Binding a loop-rich site on a Comamonas tail terminator

The site on this Comamonas tail terminator posed an awkward chemical problem. Much of it was loop, with prolines, glycines and exposed backbone, and its few greasy side chains lay among charged ones. A binder had to cover the nonpolar patches while giving the neighboring polar groups either a partner or access to water.

The target sequence was: MAKPNHLQLQILESLQAVLLAANTDAGSRVRVEGLNNLPTSSLPAIEIEVSDEEIDRKTMGSGGRATLQRDLIVEVGCLVKGGGDYLKRASELMAQVEEALFADGPTELDCLLGGRPRLRGTRPQHDDRGADPVYRIRIGWIFRYFTAEGRPRALGT

The starting design was a 66-residue minibinder: DFEREFPTDAPDLRVILREDPDGDAVLEIEVRDRQLRIYAEKGSPRLERIARRAKKRFERYLRRQQ

Structure prediction before any mutation:
Amino acid sequence: MAKPNHLQLQILESLQAVLLAANTDAGSRVRVEGLNNLPTSSLPAIEIEVSDEEIDRKTMGSGGRATLQRDLIVEVGCLVKGGGDYLKRASELMAQVEEALFADGPTELDCLLGGRPRLRGTRPQHDDRGADPVYRIRIGWIFRYFTAEGRPRALGT
Amino acid sequence: DFEREFPTDAPDLRVILREDPDGDAVLEIEVRDRQLRIYAEKGSPRLERIARRAKKRFERYLRRQQ
């Protein structure tokens, strides 16, 4: 009856909930890019964004629709103030994110995925253009899920 | 049209599968004061696997909270 969001958004919001519940050094400063356009100048922070989604069309599913295997590529940015021991602070936040994604506690995210999240890679980025420099490490994750072709709001067979 | 509850000894946990005649199947997990909803195609064997896996993980989690 209720119309759920596209599974991609369900996954992003579930990931946000995991990182909020983990009580990292970012605290409540966990944002999904394109949602909640509230500005924040406070650091440290975590930013979640979709980088890509790779789709593999499989055999015919129930009802004659193909099953789509979807690998959602998500970047989790760990942002800290530049200067001082910025690398140590960013490294700690990154560790907290990685530990949160593999914690044993039950999550909605775990129920949505067709397997454990897979770590893709990490990528640092400096931003020296502002008055307050920001150091960012992007952690790339692959979240696999399945839908029927044309039915992106519900898990497929 | 159908509602099926997966039995559990954990008093704070209910795992309920519902099928809407004209819609998707919904897996509802009630754990303490939270409710989670997972939507899937009707008749999907994946949803039953998800239900059993989730039930096991929530039961383990609740035991560790004692």

All structures and changes in binding described here came from computation, and none was checked by measurement.

In the starting model, the binder's fourth strand lay against target C111, L112 and L155, and binder Y39 and E41 made backbone hydrogen bonds with target L155. The binder's helix ran from the target's C-terminal tail past D110 to the loop carrying D104 and P106. Each mutant was compared with the parent, meaning the best design up to that point.

The L36→F edit, on the binder's fourth strand, raised predicted affinity. The leucine had rested against target E108, and the phenylalanine did the same. A broad ring may cover the nonpolar stem of that glutamate better, although the contacts showed no new partner. Elsewhere, binder R57 was no longer close to the like charge of target R116, and binder E41 lost touch with target G156. This mutant became the parent.

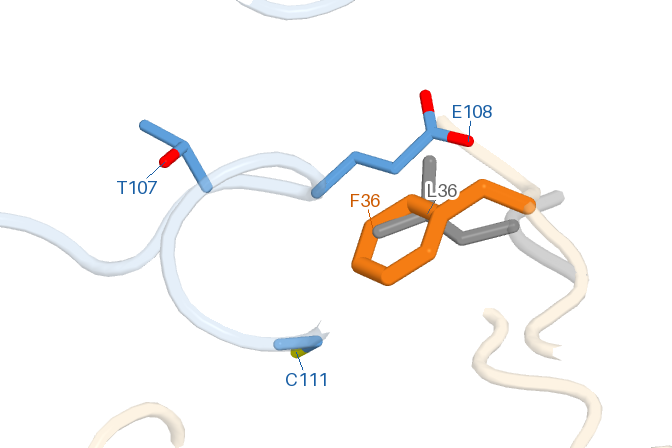
L36→F near target T107, E108 and C111, with the old side chain gray, the new one orange and target residues blue. In every panel, a dashed line is a polar contact in that particular model; the text follows the consensus of the predictions, so the two can differ.

With P21→E, in a binder loop, computed binding stayed about level. Neither residue made a lasting contact with the target, so the added charge presumably just faced water. The parent was kept.

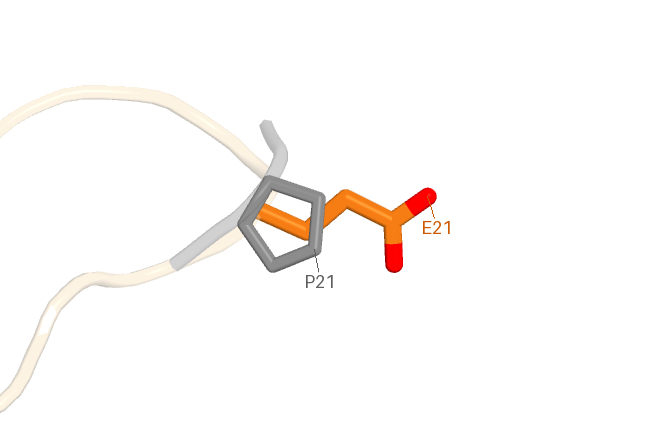
P21→E, with no target residue near enough to be drawn.

Y39→E, on the fourth strand, was predicted to be severely damaging. The tyrosine had lain against target P4 and A154 while its backbone paired with target L155. With glutamate there, the binder could not be placed on the target with confidence. A short, charged side chain is a poor cover for proline and alanine, and losing the ring may have unsettled the strand pairing too. The edit was dropped.

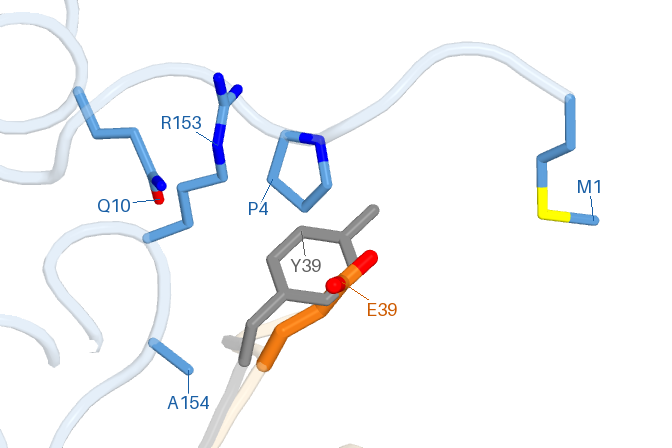
Y39→E with target M1, P4, Q10, R153 and A154.

The mutant carrying D24→Y, on the third strand, came out ahead in the prediction. The aspartate had only grazed target A154, whereas the tyrosine packed against both A154 and P4, the same patch that binder Y39 used. Replacing a carboxylate with a ring probably buried that nonpolar surface more completely. Binder E41 also gained contact with target A148 and R151, and binder S44 with target T157. Y24 joined F36 in the parent.

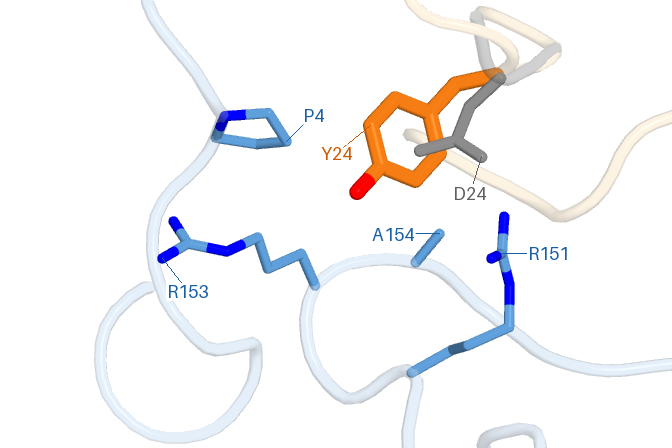
D24→Y with target P4, R151, R153 and A154.

Y61→W, in the binder's helix, made little difference to predicted affinity. The tyrosine had touched target P106, and the larger indole reached G105 as well, while binder R46 lost contact with target L155. The extra ring surface brought no apparent net benefit, and tyrosine stayed.

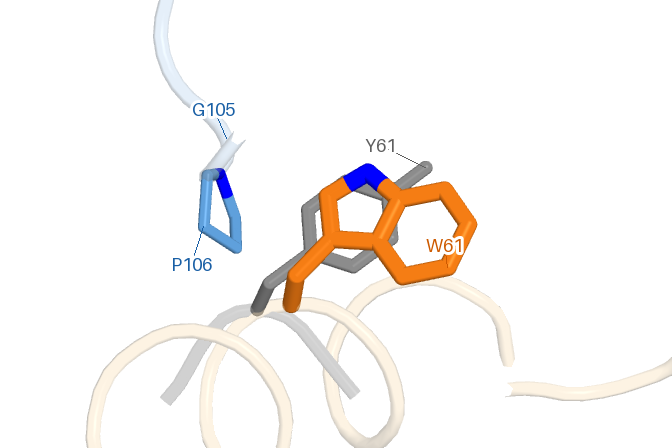
Y61→W beside target G105 and P106.

Computed binding went down with R57→M, a turn earlier in the helix. The arginine had formed a salt bridge with target D110, hydrogen-bonded to the backbone of target D104 and leaned on P106, though it also sat near the positive target R116. Methionine kept only the proline contact, and binder S44 and R46 lost contacts with the target's tail. The contacts did not establish which of these losses mattered. The parent kept its arginine.

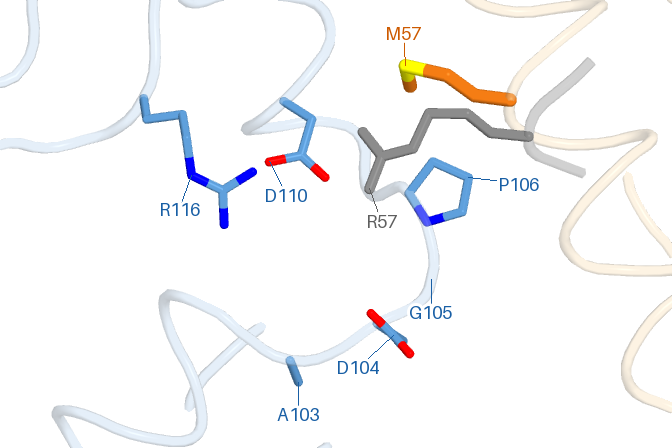
R57→M among target D104, G105, P106, D110 and R116.

Next door, F58→L was predicted to impair binding. Both side chains touched target P106, but an aromatic face stacks well on a proline ring, and branched leucine probably made a poorer match. The salt bridge between binder R53 and target D110 also disappeared. Leucine was not adopted.

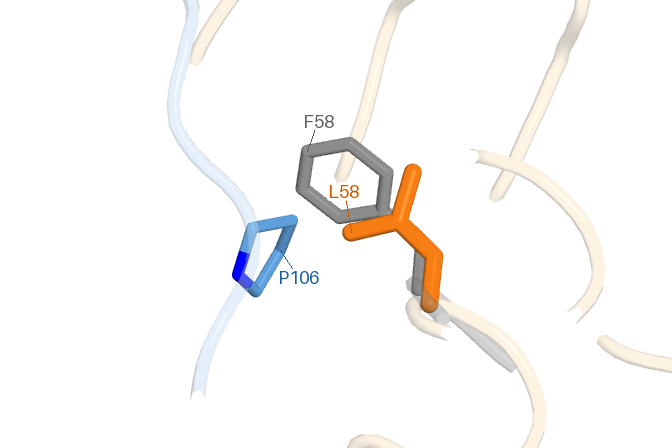
F58→L beside target P106.

For E41→P, in the loop after the fourth strand, predicted affinity was far lower. The glutamate had packed against target A148 and R151, formed a salt bridge with R151 and made a backbone hydrogen bond with target L155. Proline merely brushed R151, A154 and L155, and binder A40, S44 and R46 lost contacts around it. Proline has no charge and no amide hydrogen, and it restricts the backbone, so it probably disturbed this whole corner of the interface. The edit was discarded.

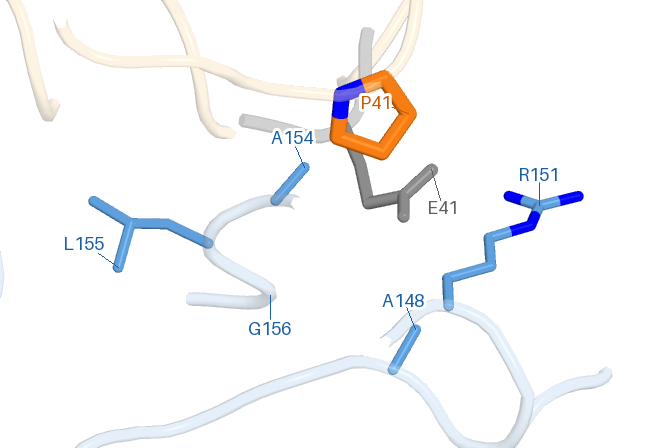
E41→P with target A148, R151, A154, L155 and G156.

The R46→W mutant, altered near the start of the helix, came out behind in the prediction. The arginine had packed against target F146 and L155 while hydrogen-bonding to the backbone of G156. Tryptophan kept the packing and added target T157, but lacked the hydrogen bond. Binder S44 lost contact with target T157, and binder I50 with target C111. A flexible chain with a polar tip seemed to suit this spot better than a rigid ring, and R46 remained.

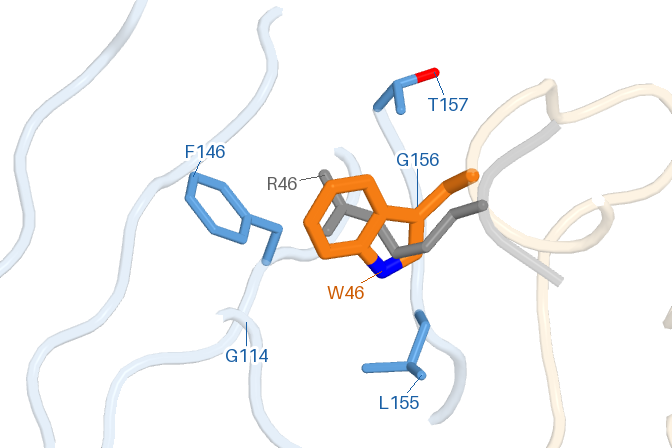
R46→W with target G114, F146, L155, G156 and T157.

F58→Y, in the helix, was predicted to improve binding. Tyrosine kept an aromatic face on target P106, and its hydroxyl had no evident partner on the target. The gains lay nearby, as binder V31 met P106, binder R34 hydrogen-bonded to that proline's backbone and binder F36 reached target T107. Although binder Y61 lost its own contact with P106, the target loop appeared to settle more closely against the binder's strands. The parent now carried Y24, F36 and Y58.

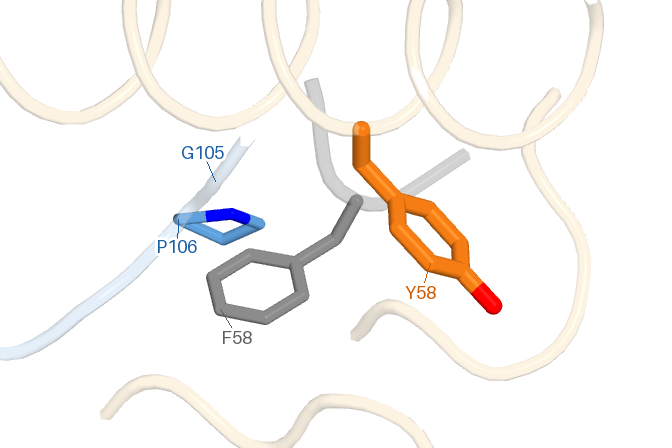
F58→Y beside target G105 and P106.

When E41→P was made in this new parent, computed binding again went down sharply. The salt bridge to target R151 and the backbone bond to target L155 both vanished, leaving only glancing contact with L155 and T157. Binder S44 also lost its hydrogen bond to target G156. Proline alters side chain and backbone together, so the two effects could not be separated. The glutamate was retained.

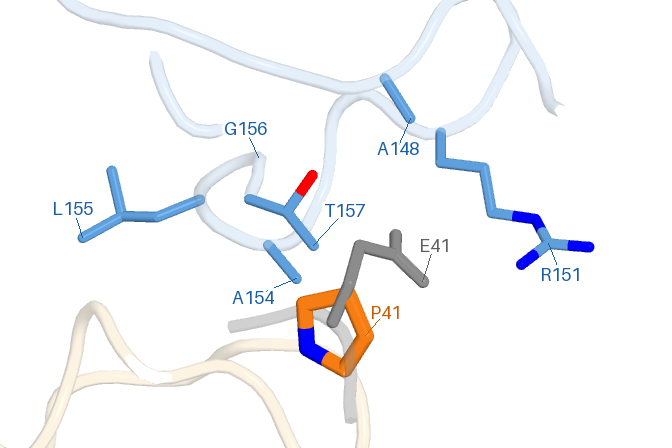
E41→P with target A148, R151, L155, G156 and T157.

Predicted affinity was lower with S44→N, in the same binder loop. The serine had hydrogen-bonded to the backbone of target G156 and touched T157. Asparagine did both and added a bond to the backbone of target L155, while binder P45 lost contact with T157. The contacts did not readily explain the decline, though the larger side chain may have fitted the turn less comfortably. Serine stayed in the parent.

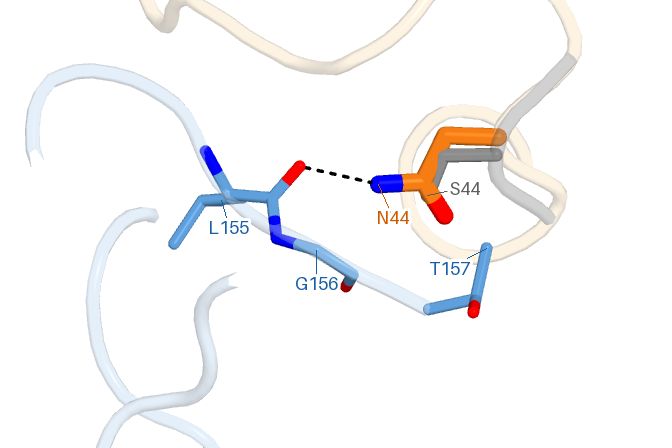
S44→N along target L155, G156 and T157.

K55→V, in the helix, was predicted to be tolerated, with no real gain or loss. Neither lysine nor valine engaged the target steadily. The hydrogen bonds from binder R34 and R53 to the backbone of target P106 and L113 dropped out at no evident cost, suggesting that they were not essential. The parent was unchanged.

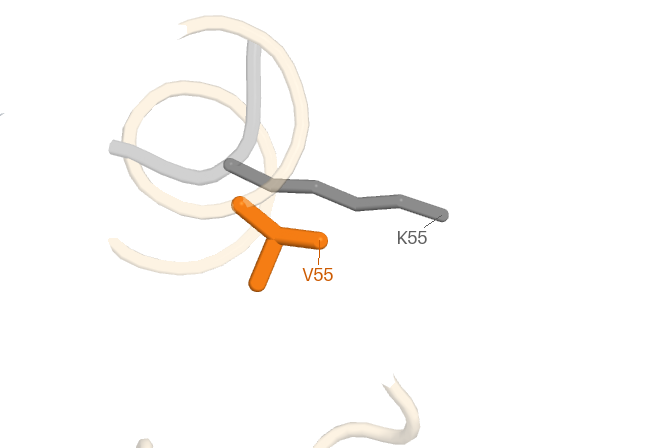
K55→V, with no target residue close enough to be shown.

With A40→Y, on the fourth strand, computed binding went down. The alanine had sat against target L155, and the tyrosine reached T157 as well. The neighbors rearranged, however. Binder S44 traded its hydrogen bond to target G156 for one to T157, binder P45 left T157, and binder R46 exchanged packing on target F146 for T157. The ring probably crowded the space where the target's tail lay, and the edit was set aside.

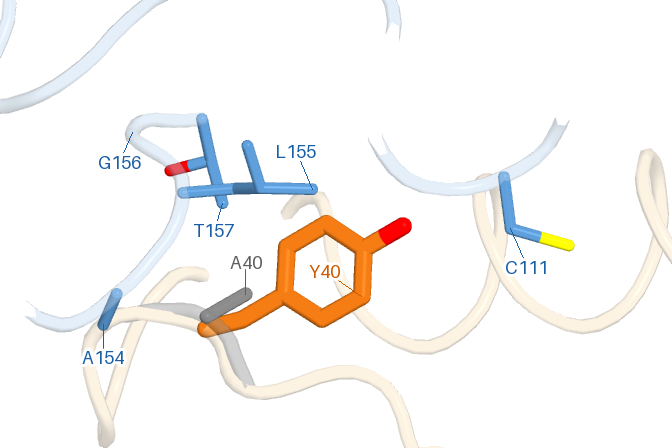
A40→Y with target C111, A154, L155, G156 and T157.

E30→T, on the third strand, left predicted affinity much as it had been. Threonine generally suits a strand, but neither residue had a steady partner on the target. The edit was not carried forward.

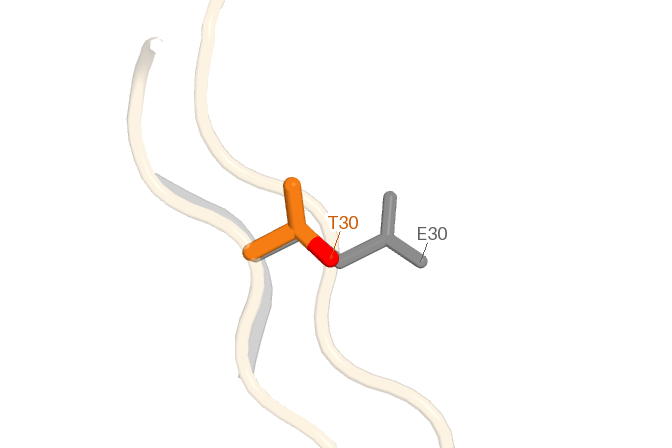
E30→T, with no target residue within drawing range.

The R64→N mutant, changed at the far end of the helix, came out about even in the prediction. Arginine had packed against target D104 and formed a salt bridge with it, and asparagine made a hydrogen bond to the same residue. A neutral polar partner apparently served as well as a charged one here. The parent kept R64.

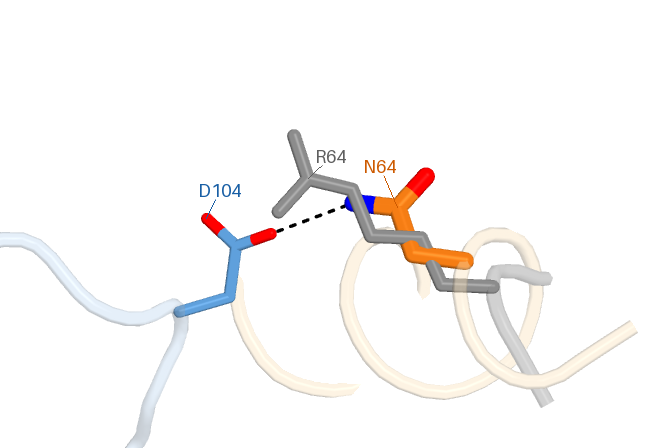
R64→N beside target D104.

R57→E, a charge reversal in the helix, scarcely moved computed binding. In this parent the arginine had touched target G105, D110 and R116 and formed a salt bridge with D110, while glutamate touched only G105. Losing the attraction to D110 may have been offset by relief of the repulsion from R116. Yet methionine had removed both as well and fared worse in an earlier parent, so the salt bridge alone could not explain this position. Arginine was retained.

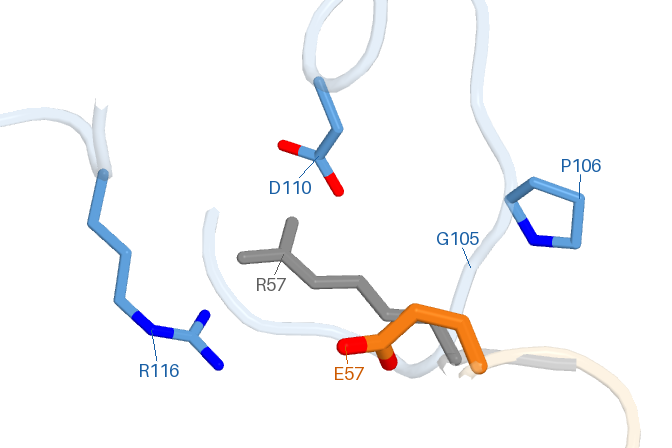
R57→E among target G105, P106, D110 and R116.

I38→V, on the fourth strand, was predicted to be damaging. Isoleucine had spanned target C111, L112 and L155, whereas valine, shorter by a single carbon, reached only L155. The edit probably left a gap in the hydrophobic center of the interface, and it was not kept.

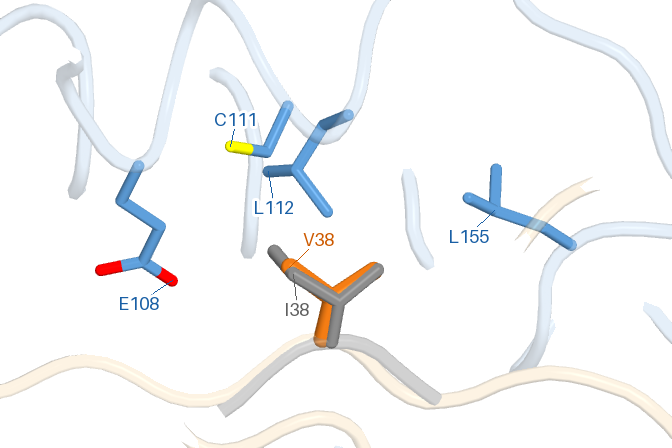
I38→V with target E108, C111, L112 and L155.

For R60→N, in the helix, predicted affinity was essentially unchanged. Asparagine still touched target D104, but gave up both the arginine's salt bridge to it and the unfavorable closeness to target R116, changes that may have cancelled. Binder R57 gained contacts with target G105 and P106, while binder A54 lost P106. The parent stood.

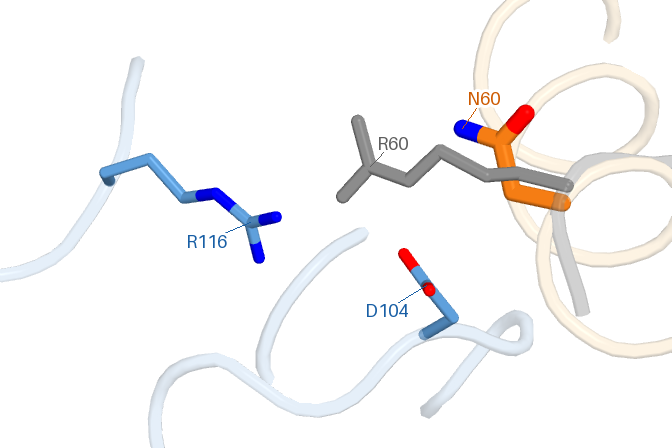
R60→N with target D104 and R116.

The best design overall combined D24→Y, L36→F and F58→Y. It came out far ahead of the starting design in the prediction, with a confidently modelled interface.

Its sequence was: DFEREFPTDAPDLRVILREDPDGYAVLEIEVRDRQFRIYAEKGSPRLERIARRAKKRYERYLRRQQ

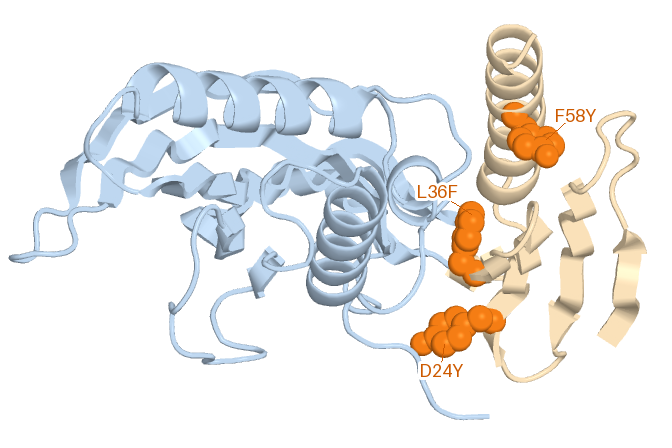
The final complex, with the target pale blue, the binder pale orange and the side chains that differ from the start as orange spheres.

The predictions favored a binder that pairs backbone with target L155 through positions 39 and 41, and fills the patch formed by target C111, L112 and L155 with isoleucine at 38. Around that center they favored aromatic rings, with tyrosines at 24 and 39 over target P4 and A154, phenylalanine at 36 against target T107, E108 and C111, and tyrosine at 58 on target P106. Along the target's tail they preferred the small A40 and S44, with binder E41 facing target R151 and binder R46 bonding to the backbone of target G156.

The helix's salt bridges to target D104 and D110 appeared individually replaceable, with asparagine tolerated at 60 or 64 and glutamate, though not methionine, at 57. The models argued most strongly against glutamate at 39 and proline at 41. They also disfavored smaller side chains at 38 and 58, and added bulk at 40, 44 and 46, even when it brought new contacts.